The target is a calponin-homology (CH) domain-containing protein from Euteleostomi.

Target sequence: MTQEEEWDRDLLLDPAWEKQQRKTFTAWCNSHLRKAGTQIENIEEDFRNGLKLMLLLEVISGERLPKPDRGKMRFHKIANVNKALDYIASKGVKLVSIGAEEIVDGNVKMTLGMIWTIILRFAIQDISVEGNSNATMLNS

Starting minibinder sequence: DEYYEILKKIFKKYGMSEEDQEEFLKEEDNLIGDLAEIFFEIFEDDDDIEFDYEDYEEFFARLFIAHADYFVKYYLEEKQ

Computed backbone of the complex, before any changes:
Amino acid sequence: MTQEEEWDRDLLLDPAWEKQQRKTFTAWCNSHLRKAGTQIENIEEDFRNGLKLMLLLEVISGERLPKPDRGKMRFHKIANVNKALDYIASKGVKLVSIGAEEIVDGNVKMTLGMIWTIILRFAIQDISVEGNSNATMLNS
Amino acid sequence: DEYYEILKKIFKKYGMSEEDQEEFLKEEDNLIGDLAEIFFEIFEDDDDIEFDYEDYEEFFARLFIAHADYFVKYYLEEKQ
């Protein structure tokens, strides 16, 4: 077996890496959600219906998102996640690989990737009148 | 070093000038440092996490490389 194959496997199938991402991103999400009186316990499960995802975005941005759909059907959940994804895209972040269906289905990698994108856009800067200090990557 | 080899392939894929490569790498380093600082403060009191600042730098560097094609593409779109 080649070193390249072992390296690719470690990058793609490393459960310790995935666990660390889950732990780190859950803590970050909760540092904001607690300001709204809630929290998540399981990052890929607790964002599936889109409600806490939309709330997270409202807390970190200070802006209101479209009213969530309180229905319980899969298409209601997809609609809510799409509202969140559309908001993120409106802030100049392209989410080319992340579909709402993946989030509703509890896909761990896609959910972590979505949270990573949110962290990149919102965690580093106050969205202030000063403009963007971490220019190209943060504004994308 | 493996991270840089991955980035070099992506830089060549998109035909980036040396000047753009240097700017991208500088912005990447700044981003990683800022994230490491923020997350170090979040976890500073968590005894279950033994990450120091440099551990967070490595964590975010690895995370950045996992999405590097995406970041280079966004950098180039912003440059127009």

Every structure and effect described here is computed, so each outcome is a prediction rather than an assay result.

I49V, L63Q and Y74Q, applied together to this binder, are predicted to yield a tighter complex. On binder helix 3, Q63 keeps the leucine's packing against the target's W17, F25 and W116 and adds a hydrogen bond to its Q21. Positions 49 and 74 are marginal before and after, so that bond is the likeliest explanation, though it is not isolated. All three are kept in the design we build on, the parent.

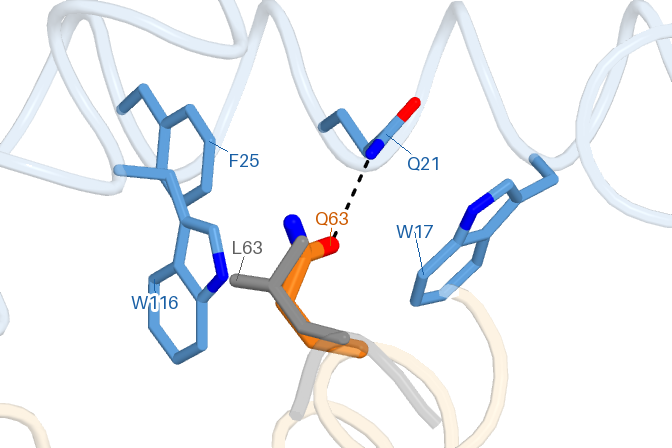
L63Q beside target W17, Q21, F25 and W116, with the old side chain gray, the new one orange and target residues blue. These views use one predicted model apiece and draw its polar contacts as dashes; the text counts only contacts that most of the models share.

The F71H variant's affinity is estimated to be far lower than the parent's. F71, on helix 3, lies against the target's W116 and L120, and with histidine the model cannot place the binder reliably. Perhaps nothing in this parent makes up for a smaller, more polar ring. F71 stays.

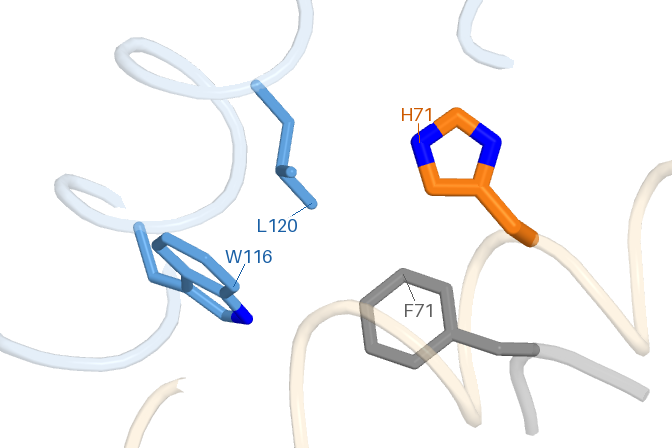
F71H laid onto the parent's pose, with target W116 and L120.

Relative to the parent, K13R makes the modelled interaction neither stronger nor weaker. The lysine on helix 1 has no lasting contact, while arginine forms a salt bridge with the target's E4. A peripheral ion pair probably gains little over solvation, and it is not adopted.

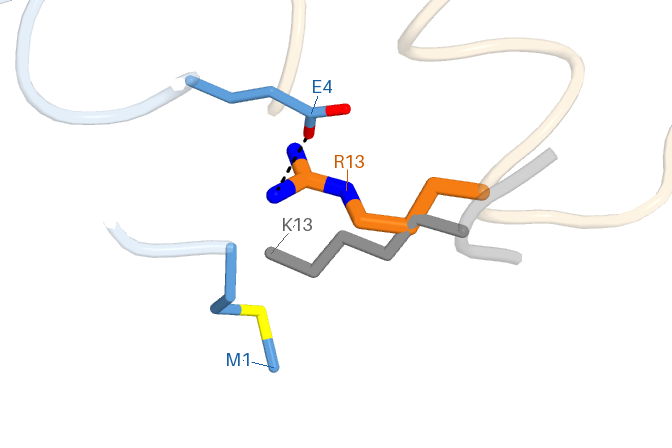
K13R with target M1 and E4.

Introducing E27I, I42L, A66Y and D69P is expected to raise binding. On helix 3, D69P removes a negative charge near the target's E4, and Y66 brushes its L12, W17 and K109, where alanine only grazed L11. On helix 2, I27 just reaches target M137, L42 stays marginal, and the unchanged F43 picks up target S31. Less repulsion and more nonpolar contact could both contribute. All four carry forward.

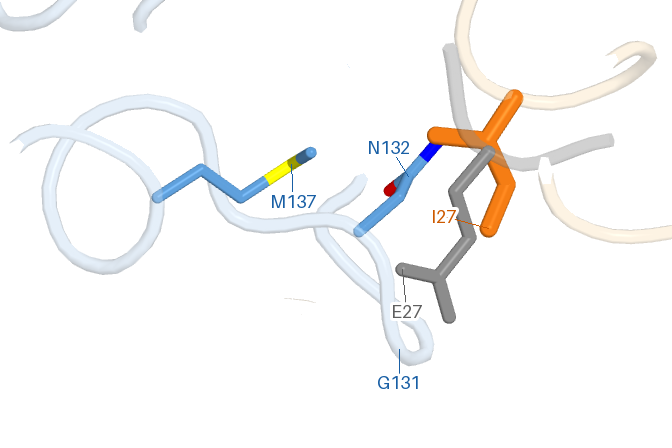
E27I with target G131, N132 and M137.

Y14W, F43Y, Y56L and Y70G together yield a looser predicted binder. At the end of helix 2, Y43 hydrogen bonds to the target's T24 and keeps A27, but gives up S31. Positions 56 and 70 lose light contacts, and 14 stays out of the interface. The new bond apparently cannot offset these changes, and the parent stands.

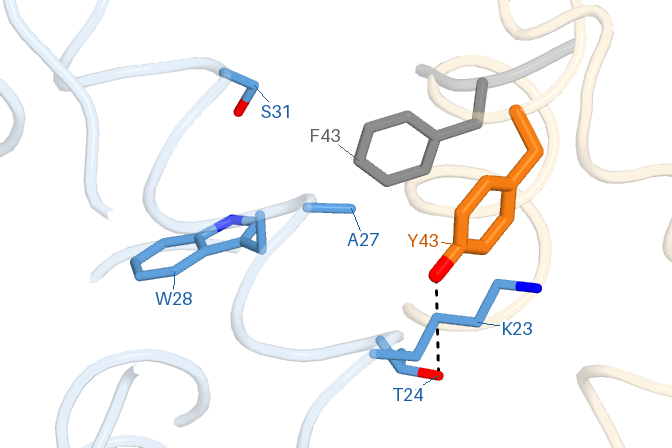
F43Y with target K23, T24, A27, W28 and S31.

The F24Y variant's affinity is estimated to be higher than the parent's. The phenylalanine on helix 2 only skims the target's M137, whereas tyrosine settles against its L138. Binder I27 also gains target N134, and binder E77 pairs with target K94. No hydrogen bond from the hydroxyl appears, so the benefit may come from better seating of the target's C-terminal helix. Y24 is kept.

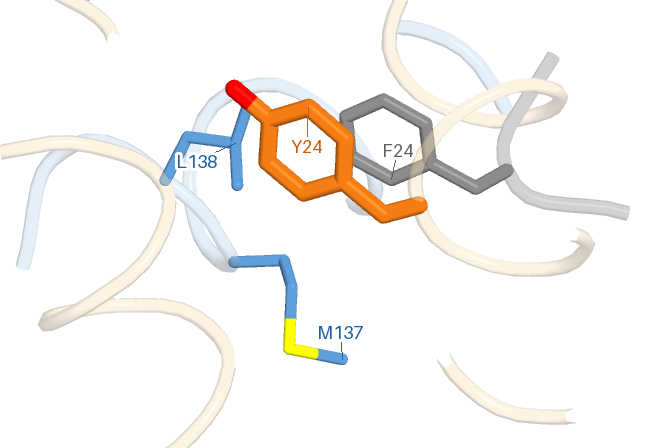
F24Y with target M137 and L138.

Relative to the parent, K13E, L35A and I38V make the predicted interaction much weaker. E13 makes no contact and V38 keeps the target's I124 and I127, but A35 no longer reaches its W116. Binder Y24 and L31 also lose contacts with the C-terminal helix. I suspect the cavity left at 35, in the middle of helix 2's hydrophobic face. The set is dropped.

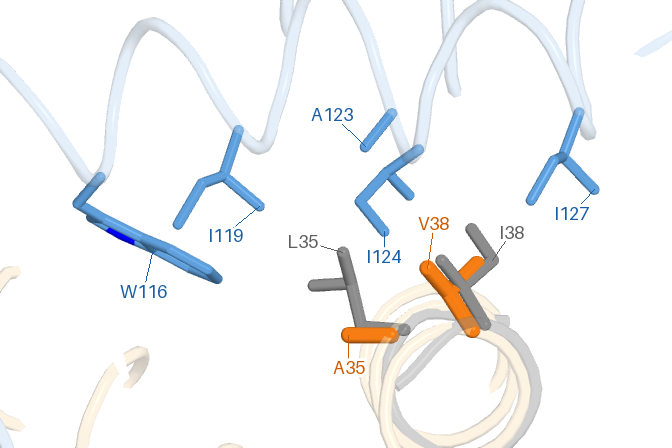
I38V and L35A with target W116, I119, A123, I124 and I127.

Introducing Q63L, Y66F and P69A is expected to lower binding sharply. L63 packs well among the target's aromatics but cannot hydrogen bond to its Q21. F66 trades target L13 for L11 and L12, and A69 loses the contact that proline has by now made with target W7. The result fits a preference for an amide at 63, although the other two may share the cost. None is kept.

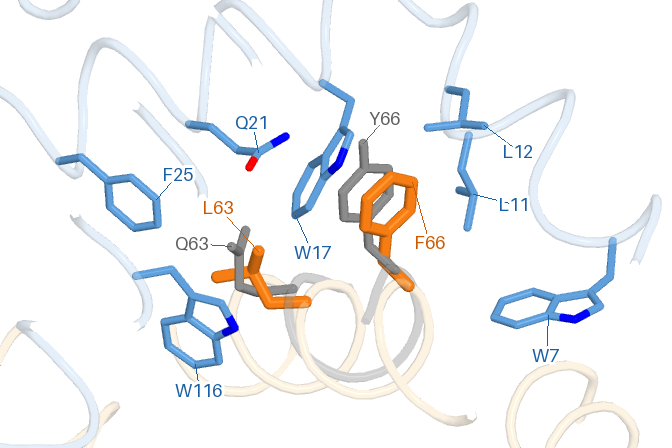
Q63L and Y66F with target W7, L11, L12, W17, Q21, F25 and W116.

D34W, F39Y and F43P, all on helix 2, yield a far looser binder in the prediction. W34 adds the target's N132, but Y39 loses its I119, and P43 gives up A27, W28 and S31 entirely. The binder shifts, pulling its Y24 and I27 off target L138. A hydroxyl in a nonpolar site and a proline replacing a helical aromatic are both plausible causes. The parent is unchanged.

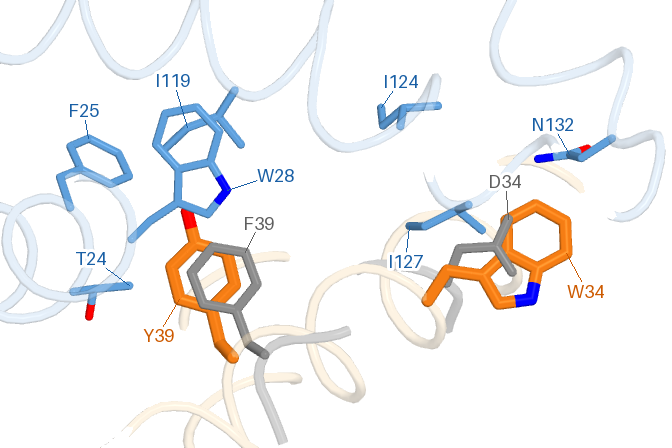
F39Y and D34W with target T24, F25, W28, I119, I124, I127 and N132.

With N30A, L42S, F59Y and Q63I, estimated affinity falls far below the parent's. No reliable complex emerges, so we can read only the old contacts. N30 and L42 are peripheral, but F59 on helix 3 nestles among the target's W17, Q20, Q21, T24 and F25, and isoleucine cannot reproduce Q63's hydrogen bond. Those two are the natural suspects, and the set is discarded.

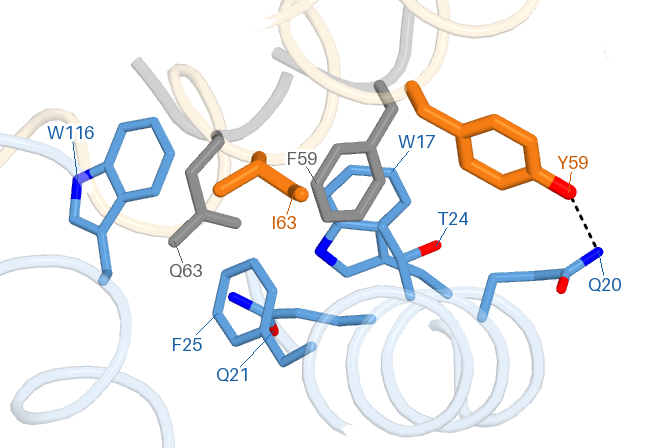
F59Y and Q63I with target W17, Q20, Q21, T24, F25 and W116.

Relative to the present parent, F71H makes the predicted interaction stronger. F71 now touches the target's L138 as well as W116 and L120. Histidine gives up L120 but hydrogen bonds to both W116 and the backbone of L138, while binder F64 takes up packing on L120 and L138. The same substitution was very costly earlier. Presumably the intervening changes, including I27 and Y24, have brought L138 close enough to satisfy a polar ring. H71 is adopted.

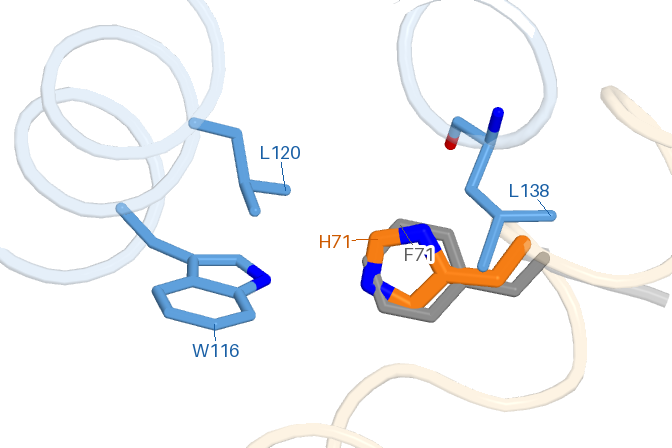
F71H with target W116, L120 and L138.

Introducing E2G, I10T, F59L and Y70E should leave modelled binding about intact. L59 loses the target's F25 but keeps the ring's other neighbours and adds a backbone hydrogen bond with W17. E70 exchanges the tyrosine's contacts at target K94, V96 and N139 for a salt bridge with its R9. Positions 2 and 10 contribute little directly. Gains and losses may cancel, and the parent is retained.

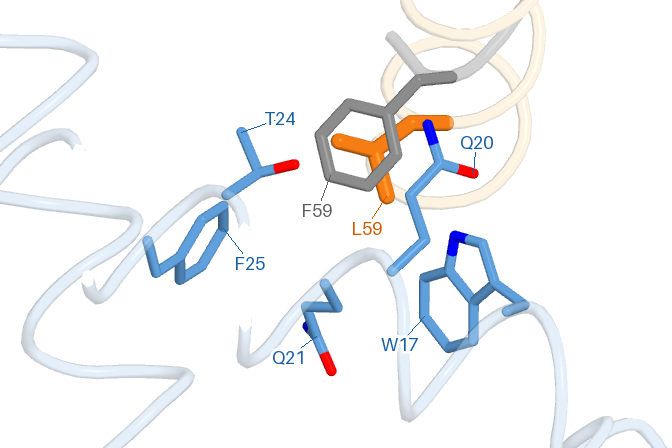
F59L with target W17, Q20, Q21, T24 and F25.

I27L, H67I, K73H and Y75M are predicted to yield a much looser binder. L27 loses the isoleucine's hold on the target's N134, M137 and L138. M75 loses the tyrosine's packing on M137 and L138, along with a backbone hydrogen bond to M137. I67 still meets target W116, and 73 makes no contact either way. Helices 2 and 3 both seem to release the target's C-terminal segment, despite the hydrophobic replacements. None carries forward.

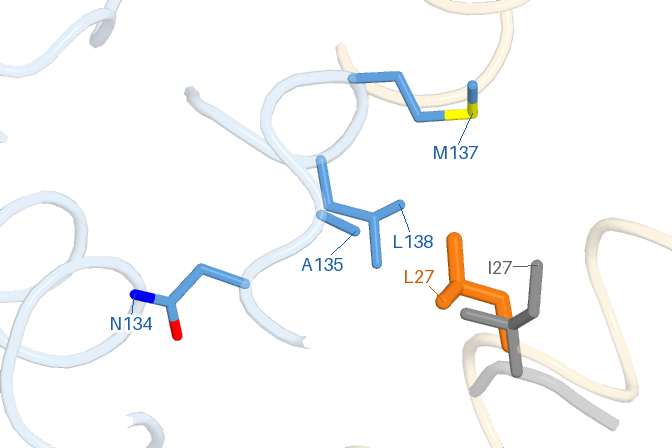
I27L with target N134, A135, M137 and L138.

The Q63N variant's affinity is estimated to be close to the parent's. The shorter amide still hydrogen bonds to the target's Q21 and rests on its W116, touching W17 instead of F25. This suggests that the polar group matters more than its exact reach. Q63 stays.

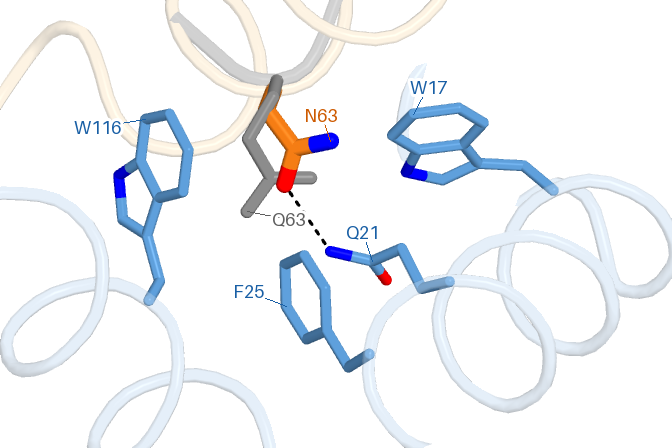
Q63N with target W17, Q21, F25 and W116.

Relative to the parent, L35H, F59Y and E78L make the computed interaction far weaker. The binder has no dependable placement. Two polar groups enter largely nonpolar sites, at 35 against the target's W116 and I124 and at 59 beside its W17 and F25. Leucine also cannot make E78's side-chain hydrogen bond to target S140. Any of these could contribute, and all are dropped.

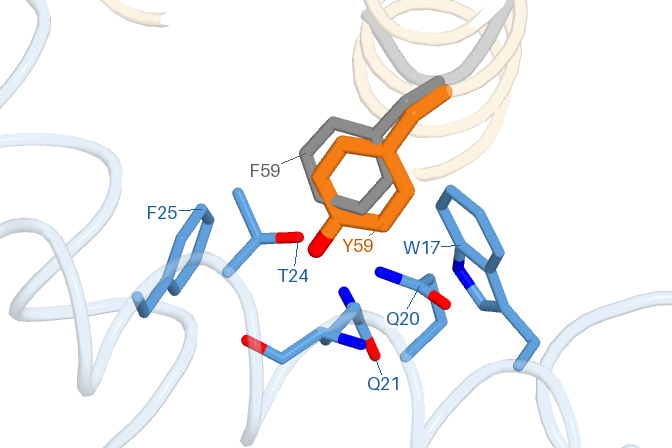
F59Y laid onto the parent's pose, with target W17, Q20, Q21, T24 and F25.

Introducing K13R into this parent is expected to leave binding essentially unchanged. Lysine grazes the target's M1, and arginine lies against its E4, this time without a salt bridge. The position again seems too peripheral to matter, and K13 remains.

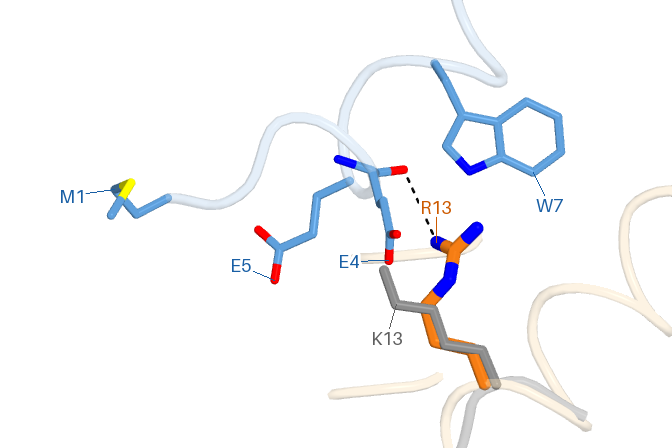
K13R with target M1, E4, E5 and W7.

L31Q, Y75W and E78V yield a looser predicted binder. On helix 2, Q31 leaves the target's N134, A135 and L138 for its I124. On helix 3, W75 and V78 lose their predecessors' contacts with target M137, L138 and S140, and binder Y70 loses its hydrogen bonds to N139. The C-terminal segment is less firmly held, which probably explains the decline. The parent stands.

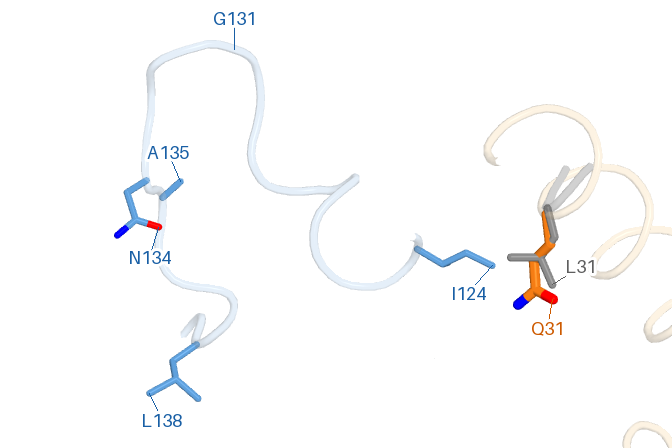
L31Q with target I124, G131, N134, A135 and L138.

For L31M, F59Y and E78R, estimated affinity is far lower than the parent's. M31 keeps the leucine's contacts and adds the target's L120 and I124. Y59 loses target F25, R78 loses the hydrogen bond to target S140, and binder I38, F43 and F64 each shed a contact. These changes hardly explain so large a drop, and L59 also lost F25 without a net penalty. The tyrosine's extra bulk or an unsatisfied hydroxyl may be responsible, though F59Y is never tested alone. The set is not kept.

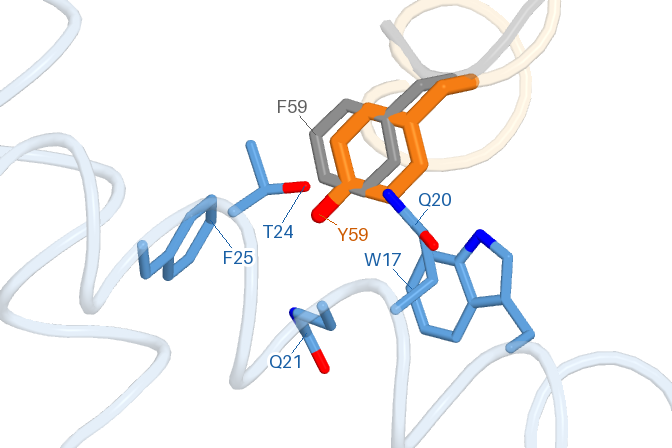
F59Y with target W17, Q20, Q21, T24 and F25.

The best design overall carries F24Y, E27I, I42L, I49V, L63Q, A66Y, D69P, F71H and Y74Q. Its interface is modelled with confidence, and it is predicted to bind far more tightly than the start.

Final sequence: DEYYEILKKIFKKYGMSEEDQEEYLKIEDNLIGDLAEIFFELFEDDDDVEFDYEDYEEFFARQFIYHAPYHVKQYLEEKQ

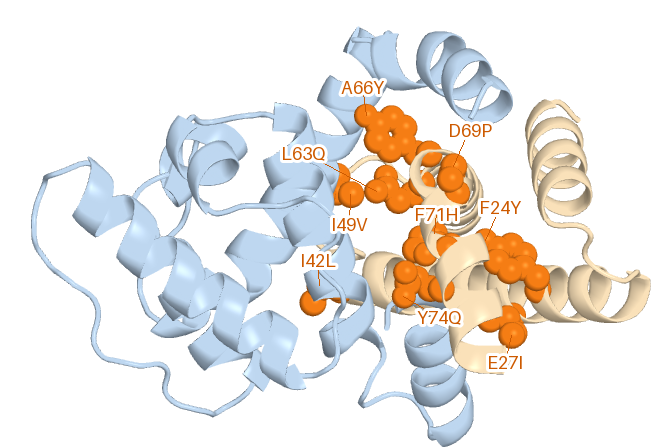
The whole final complex, with the target pale blue, the binder pale orange and the side chains that differ from the start as orange spheres.

For this target, the predictions favor a hydrophobic face on binder helices 2 and 3. L35, I38, F39 and F43 cover the target's W116, I119, I124, I127 and W28, while F60, F64 and H67 also gather around W116. Position 59 suits phenylalanine, or perhaps leucine, beside target W17, and binder R62 pairs with target D14 nearby. Binder Y24, I27, L31, Y70, Y75 and E78 hold the target's segment from N134 to S140, where shape appears to count as much as hydrophobicity.

Within that face, polar groups are favored where they have a partner: an amide at 63 for target Q21, and histidine at 71 once target L138 is in reach. Arginine at 13 adds nothing appreciable. The predictions argue against tyrosine at 59, small or polar residues at 35, replacing the phenylalanines at 39 and 43, a purely nonpolar residue at 63, and replacing Y75 or E78, although each of these warnings comes from substitutions made in combination.